Client: What is the target, and where does the nanobody sit?

Consultant: It is a KNR4-like protein from Bacillota, possibly a single domain. The site combines hydrophobic strand and loop residues with several charged side chains.

Client: The target sequence is: MCTESHIYGRSISVKDILNLIKNKSKFYSIGNISEENIKEAELILNIRFASDYRMIIKEYGAVTFSGHELTGICNSKRLNVVDVTKEERKYNKVPEDWYVIEQANIDDIVIWQDTNGAVYQTMPNKKPIKLCNSLLEYIDF

The starting nanobody is: DVQLVESGGGLVQPGGSLRLSCAASESDISKYWMAWYRQGPGEQRELVAVILKSGSANYADSVKGRFTISRDNAKNMVYLLMSNLRPEDTAVYYCNRYNARPWGQGTQVTVSS

In silico complex, binder last:
Amino acid sequence: MCTESHIYGRSISVKDILNLIKNKSKFYSIGNISEENIKEAELILNIRFASDYRMIIKEYGAVTFSGHELTGICNSKRLNVVDVTKEERKYNKVPEDWYVIEQANIDDIVIWQDTNGAVYQTMPNKKPIKLCNSLLEYIDF
Amino acid sequence: DVQLVESGGGLVQPGGSLRLSCAASESDISKYWMAWYRQGPGEQRELVAVILKSGSANYADSVKGRFTISRDNAKNMVYLLMSNLRPEDTAVYYCNRYNARPWGQGTQVTVSS
């Protein structure tokens, strides 16, 4: 009955991805963070986070589940998106508007996202490969 | 866990073609992203192609336009059609769910004049 824009306009992407993550096994969240902290991270990295990533970090800060450790805004340098992105930019030749969403525990694989939501994989000395179009697709592989 | 068996490799001249097959025996591959990887002599294993649950595919730049990944969910099979092969495509080719372990034995592709 209700149209997508009235009930689901903002919520389809937000509710789908947040609920997907919350229902994953071994889900753990550091907790929500302020919009100001997100804007500070975007300023430091000179990027804009894609909407799905932005919603995850706002609600969960940084999150782990089902063998995934996503970057976010947190005190851990290992998971902090600013620290990880700056470090990985030294070793991977990627566009300046990409940020790291996960350092995979396999073969030095790094997972990046651009401002439009596209998700990419890099490895040392290899060109990036686009994997999918959104974080929602990525975490549901 | 899911058992995946690669086949179809062999010796081929430059410019030739091969079709690799990947048979899954236990899990319904329709629920997963599937991928082909390769590892050349003295090189790191690299992602060659990935096919999403939707059937959309993405490729490494080095093979774009020459390789085609496909899936047959009814037969629980994944394929890699390789065309216009070059010596640098020489590698062991592996099939797996994207970003999963363990690796199978792979299938050797050798491109030599």

Consultant: Numbering is sequential along each chain, with no antibody scheme. Every structure and binding verdict here comes from computation rather than experiment.

Client: What about Y59R with N99D?

Consultant: The nanobody's Tyr59 grazes target Ile129, and its Asn99 rests on target Phe141. The pair is predicted to be harmful. Both contacts persist, but Asp99 puts a charge beside hydrophobic residues, which may be costly.

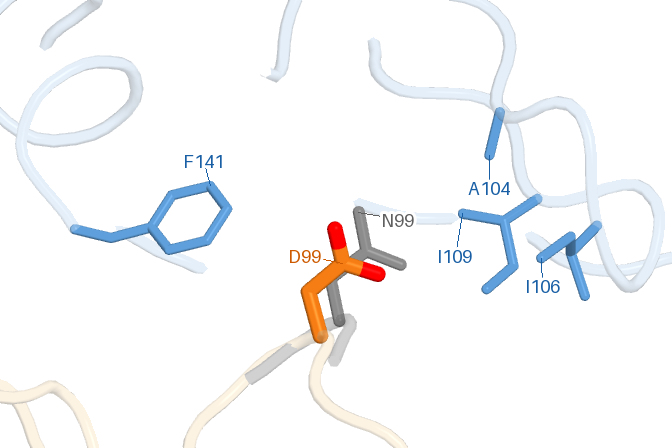
N99D near target Ile106 and Phe141, with the old side chain gray, the new orange and target residues blue. Dashes in these pictures mark polar contacts in a single prediction; only those that persist from model to model count as bonds in the text.

Client: And V50E?

Consultant: Val50, in CDR2, just brushes target Leu131. This change is predicted to be very damaging. No reliable pose emerges, probably because a carboxylate suits that greasy neighbor poorly.

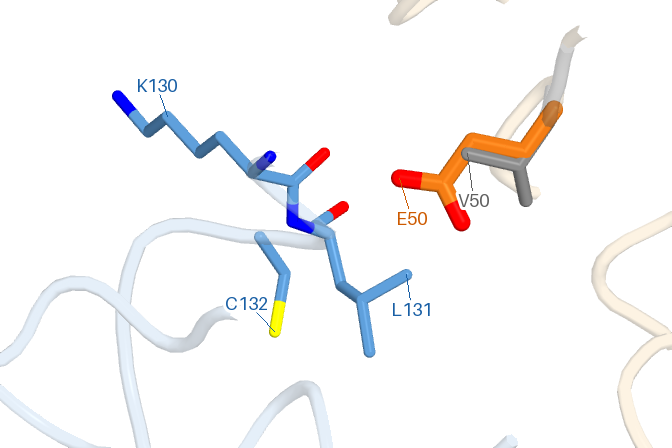
V50E overlaid on the baseline pose, by target Lys130 and Leu131.

Client: How does L52F fare?

Consultant: Leu52, also in CDR2, lies against target Cys132 and Glu137. Phenylalanine is predicted to be severely harmful. The docking becomes uncertain; a rigid ring may not fit.

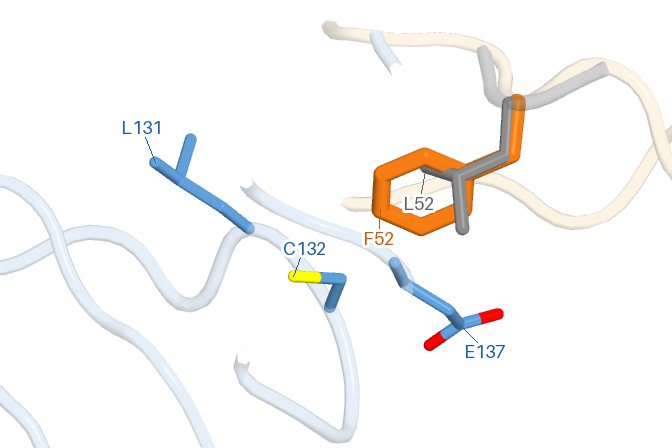
L52F overlaid on the baseline pose, by target Cys132 and Glu137.

Client: N58Y together with Y98F?

Consultant: Asn58 contacts target Lys130 and hydrogen-bonds to the Leu131 backbone. Tyr98, in CDR3, hydrogen-bonds to target Gln121 and packs against it, Leu131 and Phe141. The mutant is predicted to be highly damaging, with no dependable pose. Both hydrogen bonds are at risk, so neither change can be singled out.

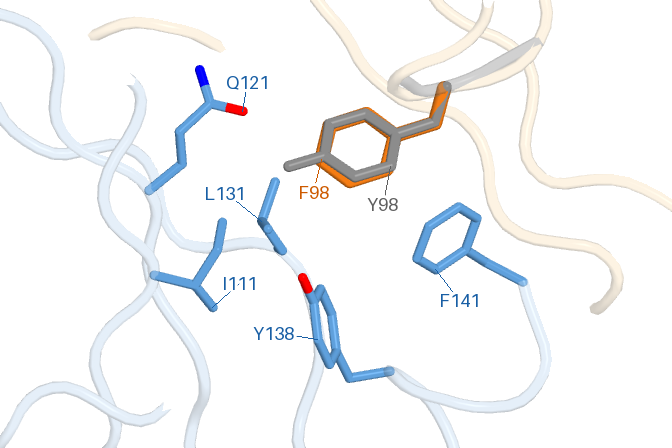
Y98F overlaid on the baseline pose, by target Gln121, Leu131 and Phe141.

Client: What does Y32S do?

Consultant: Tyr32, in CDR1, has no lasting hold on the target. The change is predicted to be helpful and joins the baseline. Serine makes no steady contact either, and Tyr98 stops packing against target Gln121, so the contacts don't explain the gain.

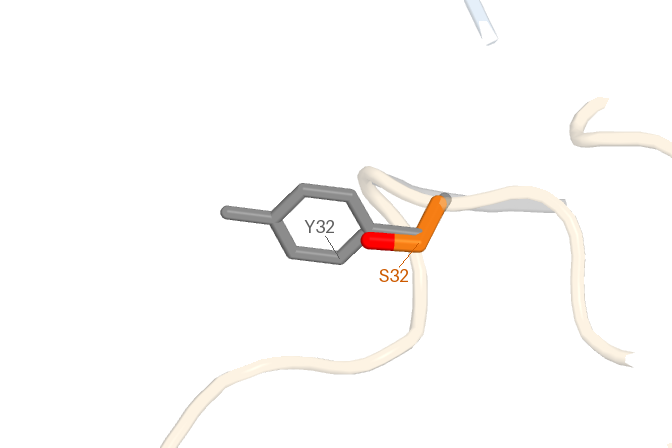
Y32S, with no target residue near enough to draw.

Client: Y98W plus R101K?

Consultant: Tyr98 still hydrogen-bonds to target Gln121, while Arg101 skims target Ile106 and Asp107. Together they are predicted to be very harmful, leaving the pose unresolved. Tryptophan is bulkier and lacks the hydroxyl, though lysine may contribute too.

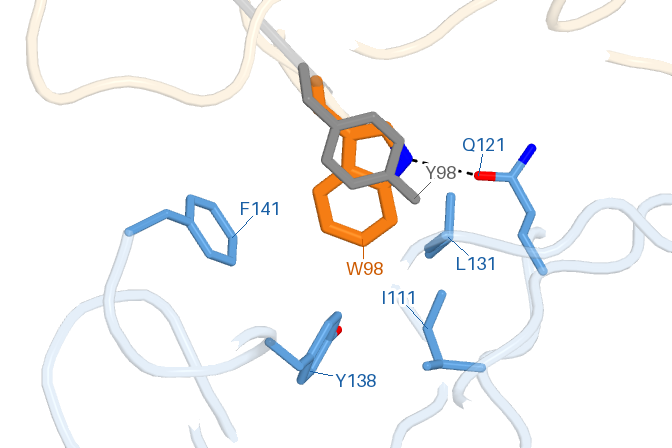
Y98W among target Gln121, Leu131 and Phe141.

Client: What about N58E?

Consultant: It replaces the asparagine bonded to the target's Leu131 backbone, and is predicted to be severely damaging. No convincing complex forms, despite the positive target Lys130 nearby. Backbone bonding may matter more here than charge.

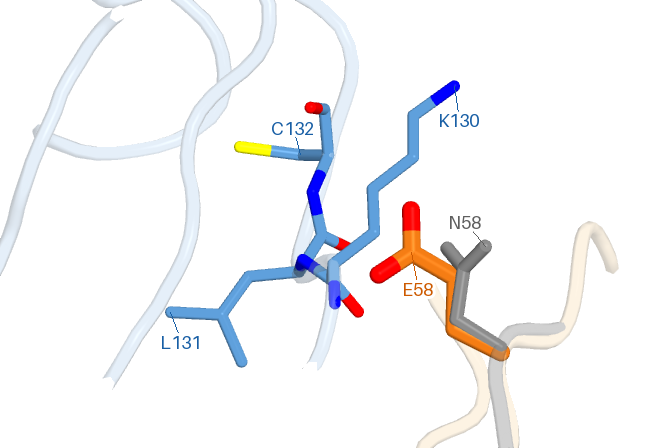
N58E overlaid on the baseline pose, by target Lys130 and Leu131.

Client: And N99L?

Consultant: Asn99, in CDR3, now only grazes target Ala104, Ile106, Ile109 and Phe141. Leucine is predicted to be harmless, with no real gain, so the baseline stays. It touches the same hydrophobic patch just as lightly.

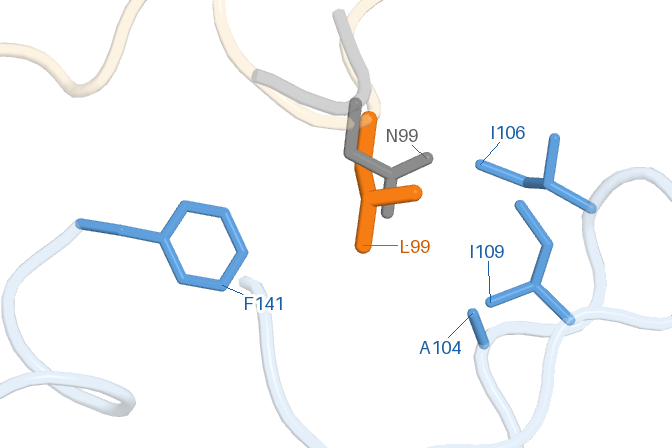
N99L facing target Ala104, Ile106, Ile109 and Phe141.

Client: L52G with S54R?

Consultant: Leu52 leans on target Cys132; Ser54 has no steady partner. This mutant is predicted to be very harmful. Its placement is uncertain, perhaps because glycine removes packing and loosens CDR2, or because arginine adds bulk and charge.

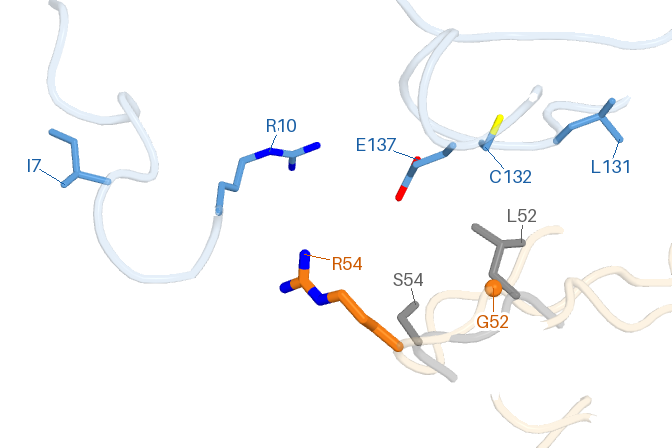
L52G and S54R near target Ile7, Arg10 and Cys132.

Client: How about N58Q?

Consultant: Asn58, which meets target Lys130 and Leu131, gains one methylene. That is predicted to be highly damaging, with no trustworthy pose. Since the amide is kept, precise reach seems to matter.

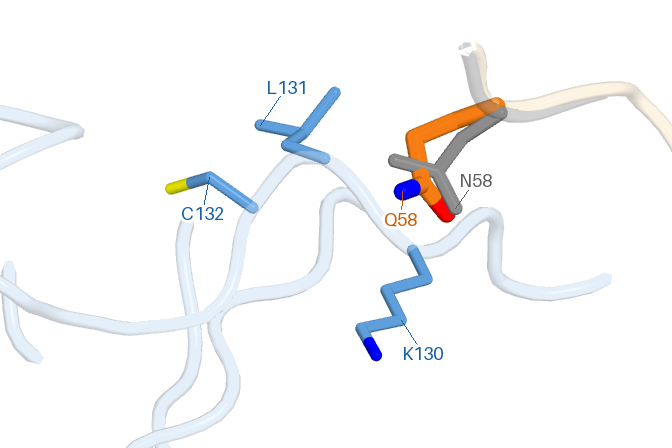
N58Q overlaid on the baseline pose, by target Lys130 and Leu131.

Client: V50L?

Consultant: Val50 lightly touches target Lys130 and Leu131. Leucine is predicted to be very harmful in this baseline. No settled pose appears, and the contacts offer no clear reason.

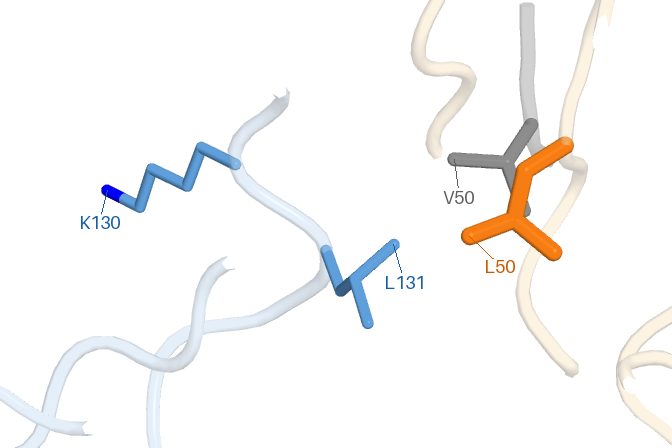
V50L beside target Lys130 and Leu131.

Client: What happens with S54L?

Consultant: Ser54, in CDR2, makes no consistent target contact. The change is predicted to be damaging. Leucine finds no partner either, although the nanobody's Arg101 now packs against target Ile106. Exposing a greasy side chain may be the cost.

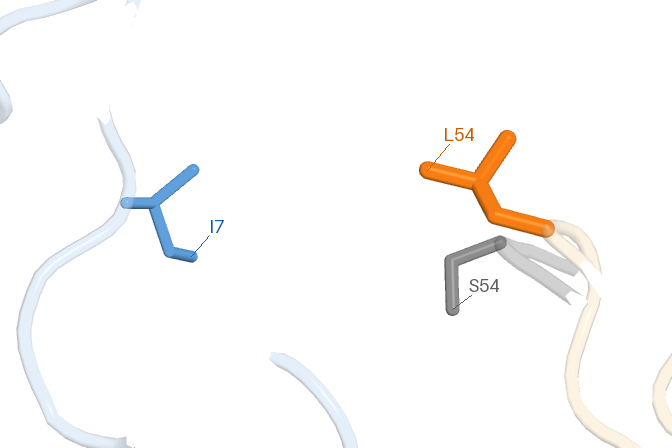
S54L near target Ile7.

Client: And N58V?

Consultant: Asn58 gives up the amide that faces target Lys130 and Leu131. Valine is predicted to be severely harmful, and the docking is unreliable. Its side chain cannot hydrogen-bond, again suggesting a need for a short polar group.

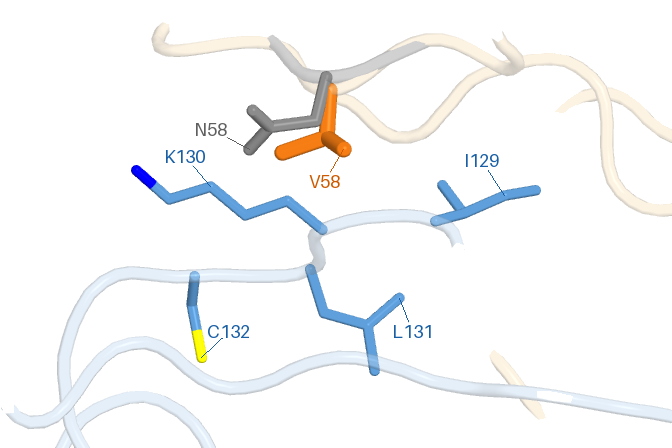
N58V overlaid on the baseline pose, by target Lys130 and Leu131.

Client: K53R combined with Y98M?

Consultant: Lys53, in CDR2, forms a salt bridge and a backbone hydrogen bond with target Asp140; Tyr98 bonds to target Gln121. The combination is predicted to be very damaging. Arginine keeps only the backbone bond, and methionine keeps only the packing on target Leu131 and Phe141. The nanobody's Glu46 also loses its salt bridge to target Lys126, and its Leu52 and Ala60 lose packing. Either change could be responsible.

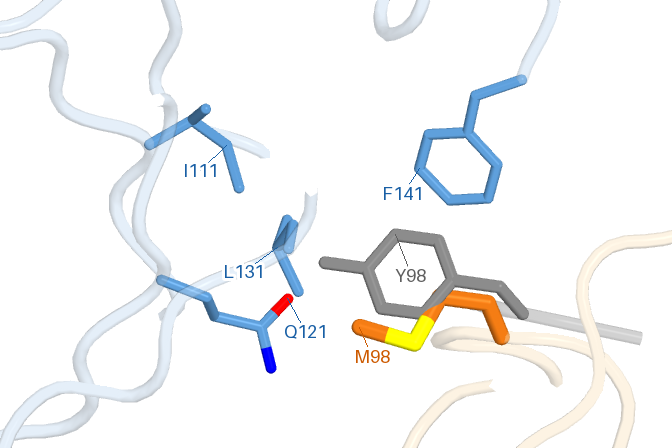
Y98M among target Gln121, Leu131 and Phe141.

Client: What about L52F, now that Ser32 is present?

Consultant: Leu52 sits against target Cys132 here. Once more the change is predicted to be highly harmful, without a credible pose. The ring seems a poor fit in both backgrounds.

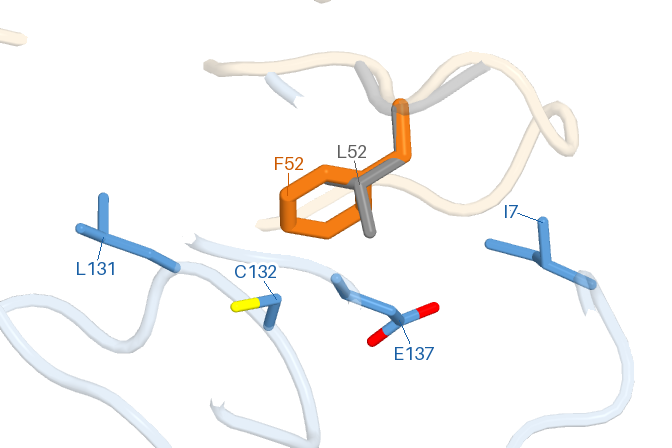
L52F overlaid on the baseline pose, by target Ile7, Cys132 and Glu137.

Client: V50L and N99L together?

Consultant: Val50 brushes target Lys130 and Leu131, and Asn99 skims the target patch around Ile106. The pair is predicted to be advantageous, and both enter the baseline. Leu50 now packs against Leu131, while Leu99's contacts remain light. Separately, one is very harmful and the other neutral, so the gain appears to need both, though the contacts don't show why.

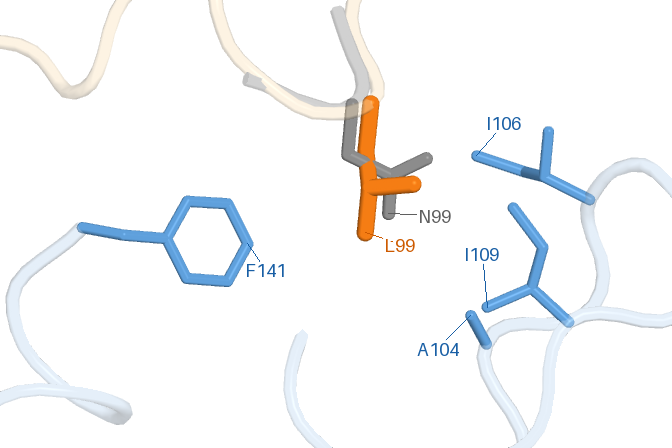
N99L near target Ile106, Ile109 and Phe141.

Client: W33M with R101K?

Consultant: Trp33, in CDR1, spans target Leu131, Cys132, Glu137, Tyr138 and Phe141; Arg101 grazes target Ile106 and Asp107. This mutant is predicted to be severely damaging. The pose shifts, Met33 retains only Leu131, and Lys101 has no steady contact. The nanobody's Lys53 loses its backbone bond to target Asp140, and both it and Tyr98 leave Phe141. The shift probably explains the loss, but either change might cause it.

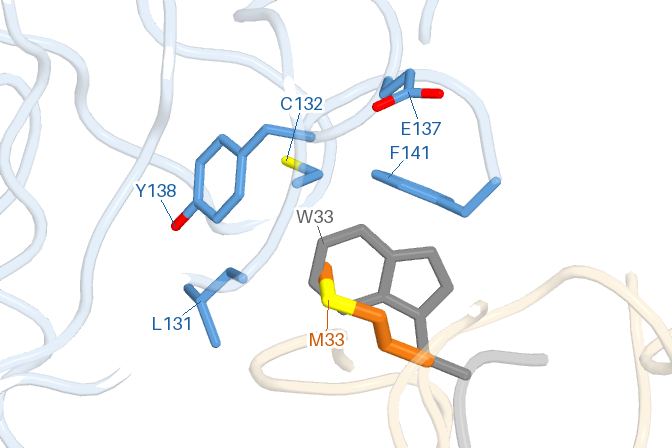
W33M by target Leu131, Tyr138 and Phe141.

Client: And W33S?

Consultant: It removes that same broad tryptophan contact. The change is predicted to be helpful and is carried forward. Ser33 touches only target Phe141, but the nanobody's Leu50 and Leu52 now pack against that ring too, while Lys53 moves its packing from Phe141 to target Asp140. A very small residue plausibly leaves room for the leucines to close in.

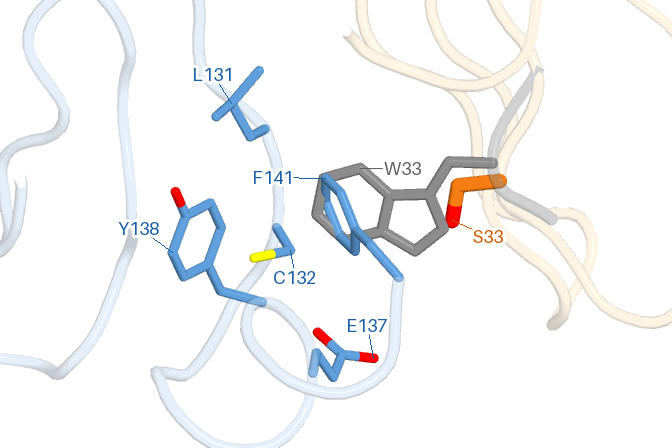
W33S by target Leu131, Tyr138 and Phe141.

Client: Which design is best overall?

Consultant: The one carrying Y32S, W33S, V50L and N99L. Its interface is confidently modelled, and it is predicted to be far better than the start: DVQLVESGGGLVQPGGSLRLSCAASESDISKSSMAWYRQGPGEQRELVALILKSGSANYADSVKGRFTISRDNAKNMVYLLMSNLRPEDTAVYYCNRYLARPWGQGTQVTVSS

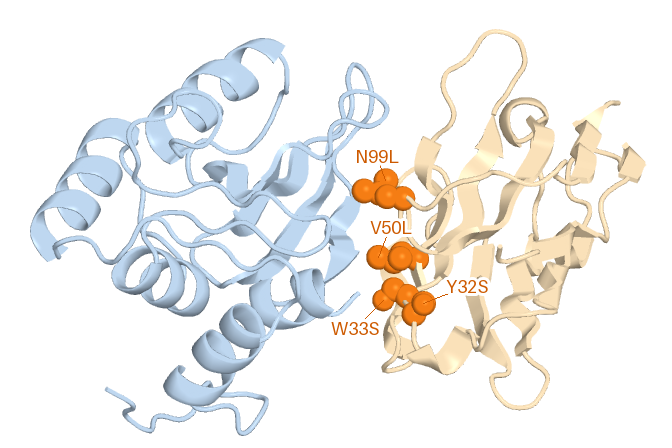
The final complex, target pale blue and nanobody pale orange, with changed side chains as orange spheres.

Client: So what does this target want from a binder?

Consultant: The predictions favor hydrophobic packing around target Leu131, Cys132 and Phe141, supplied by the nanobody's Leu50, Leu52 and Tyr98. Leu50 is favored only alongside Leu99, and with both present, a small serine at 33 beats tryptophan. Serine is also preferred at 32, away from the interface.

They favor keeping the polar anchors: Asn58 to the target's Leu131 backbone, Tyr98 to target Gln121, and Lys53 to target Asp140. The case for Asn58 is strongest, since the other two change only in pairs. In the framework, Glu46 pairs with target Lys126, and Leu47 and Ala60 cover target Ile129, though none of these is varied.

They argue against glutamate at 50, phenylalanine at 52, leucine at 54 and every tested replacement for Asn58, even glutamine.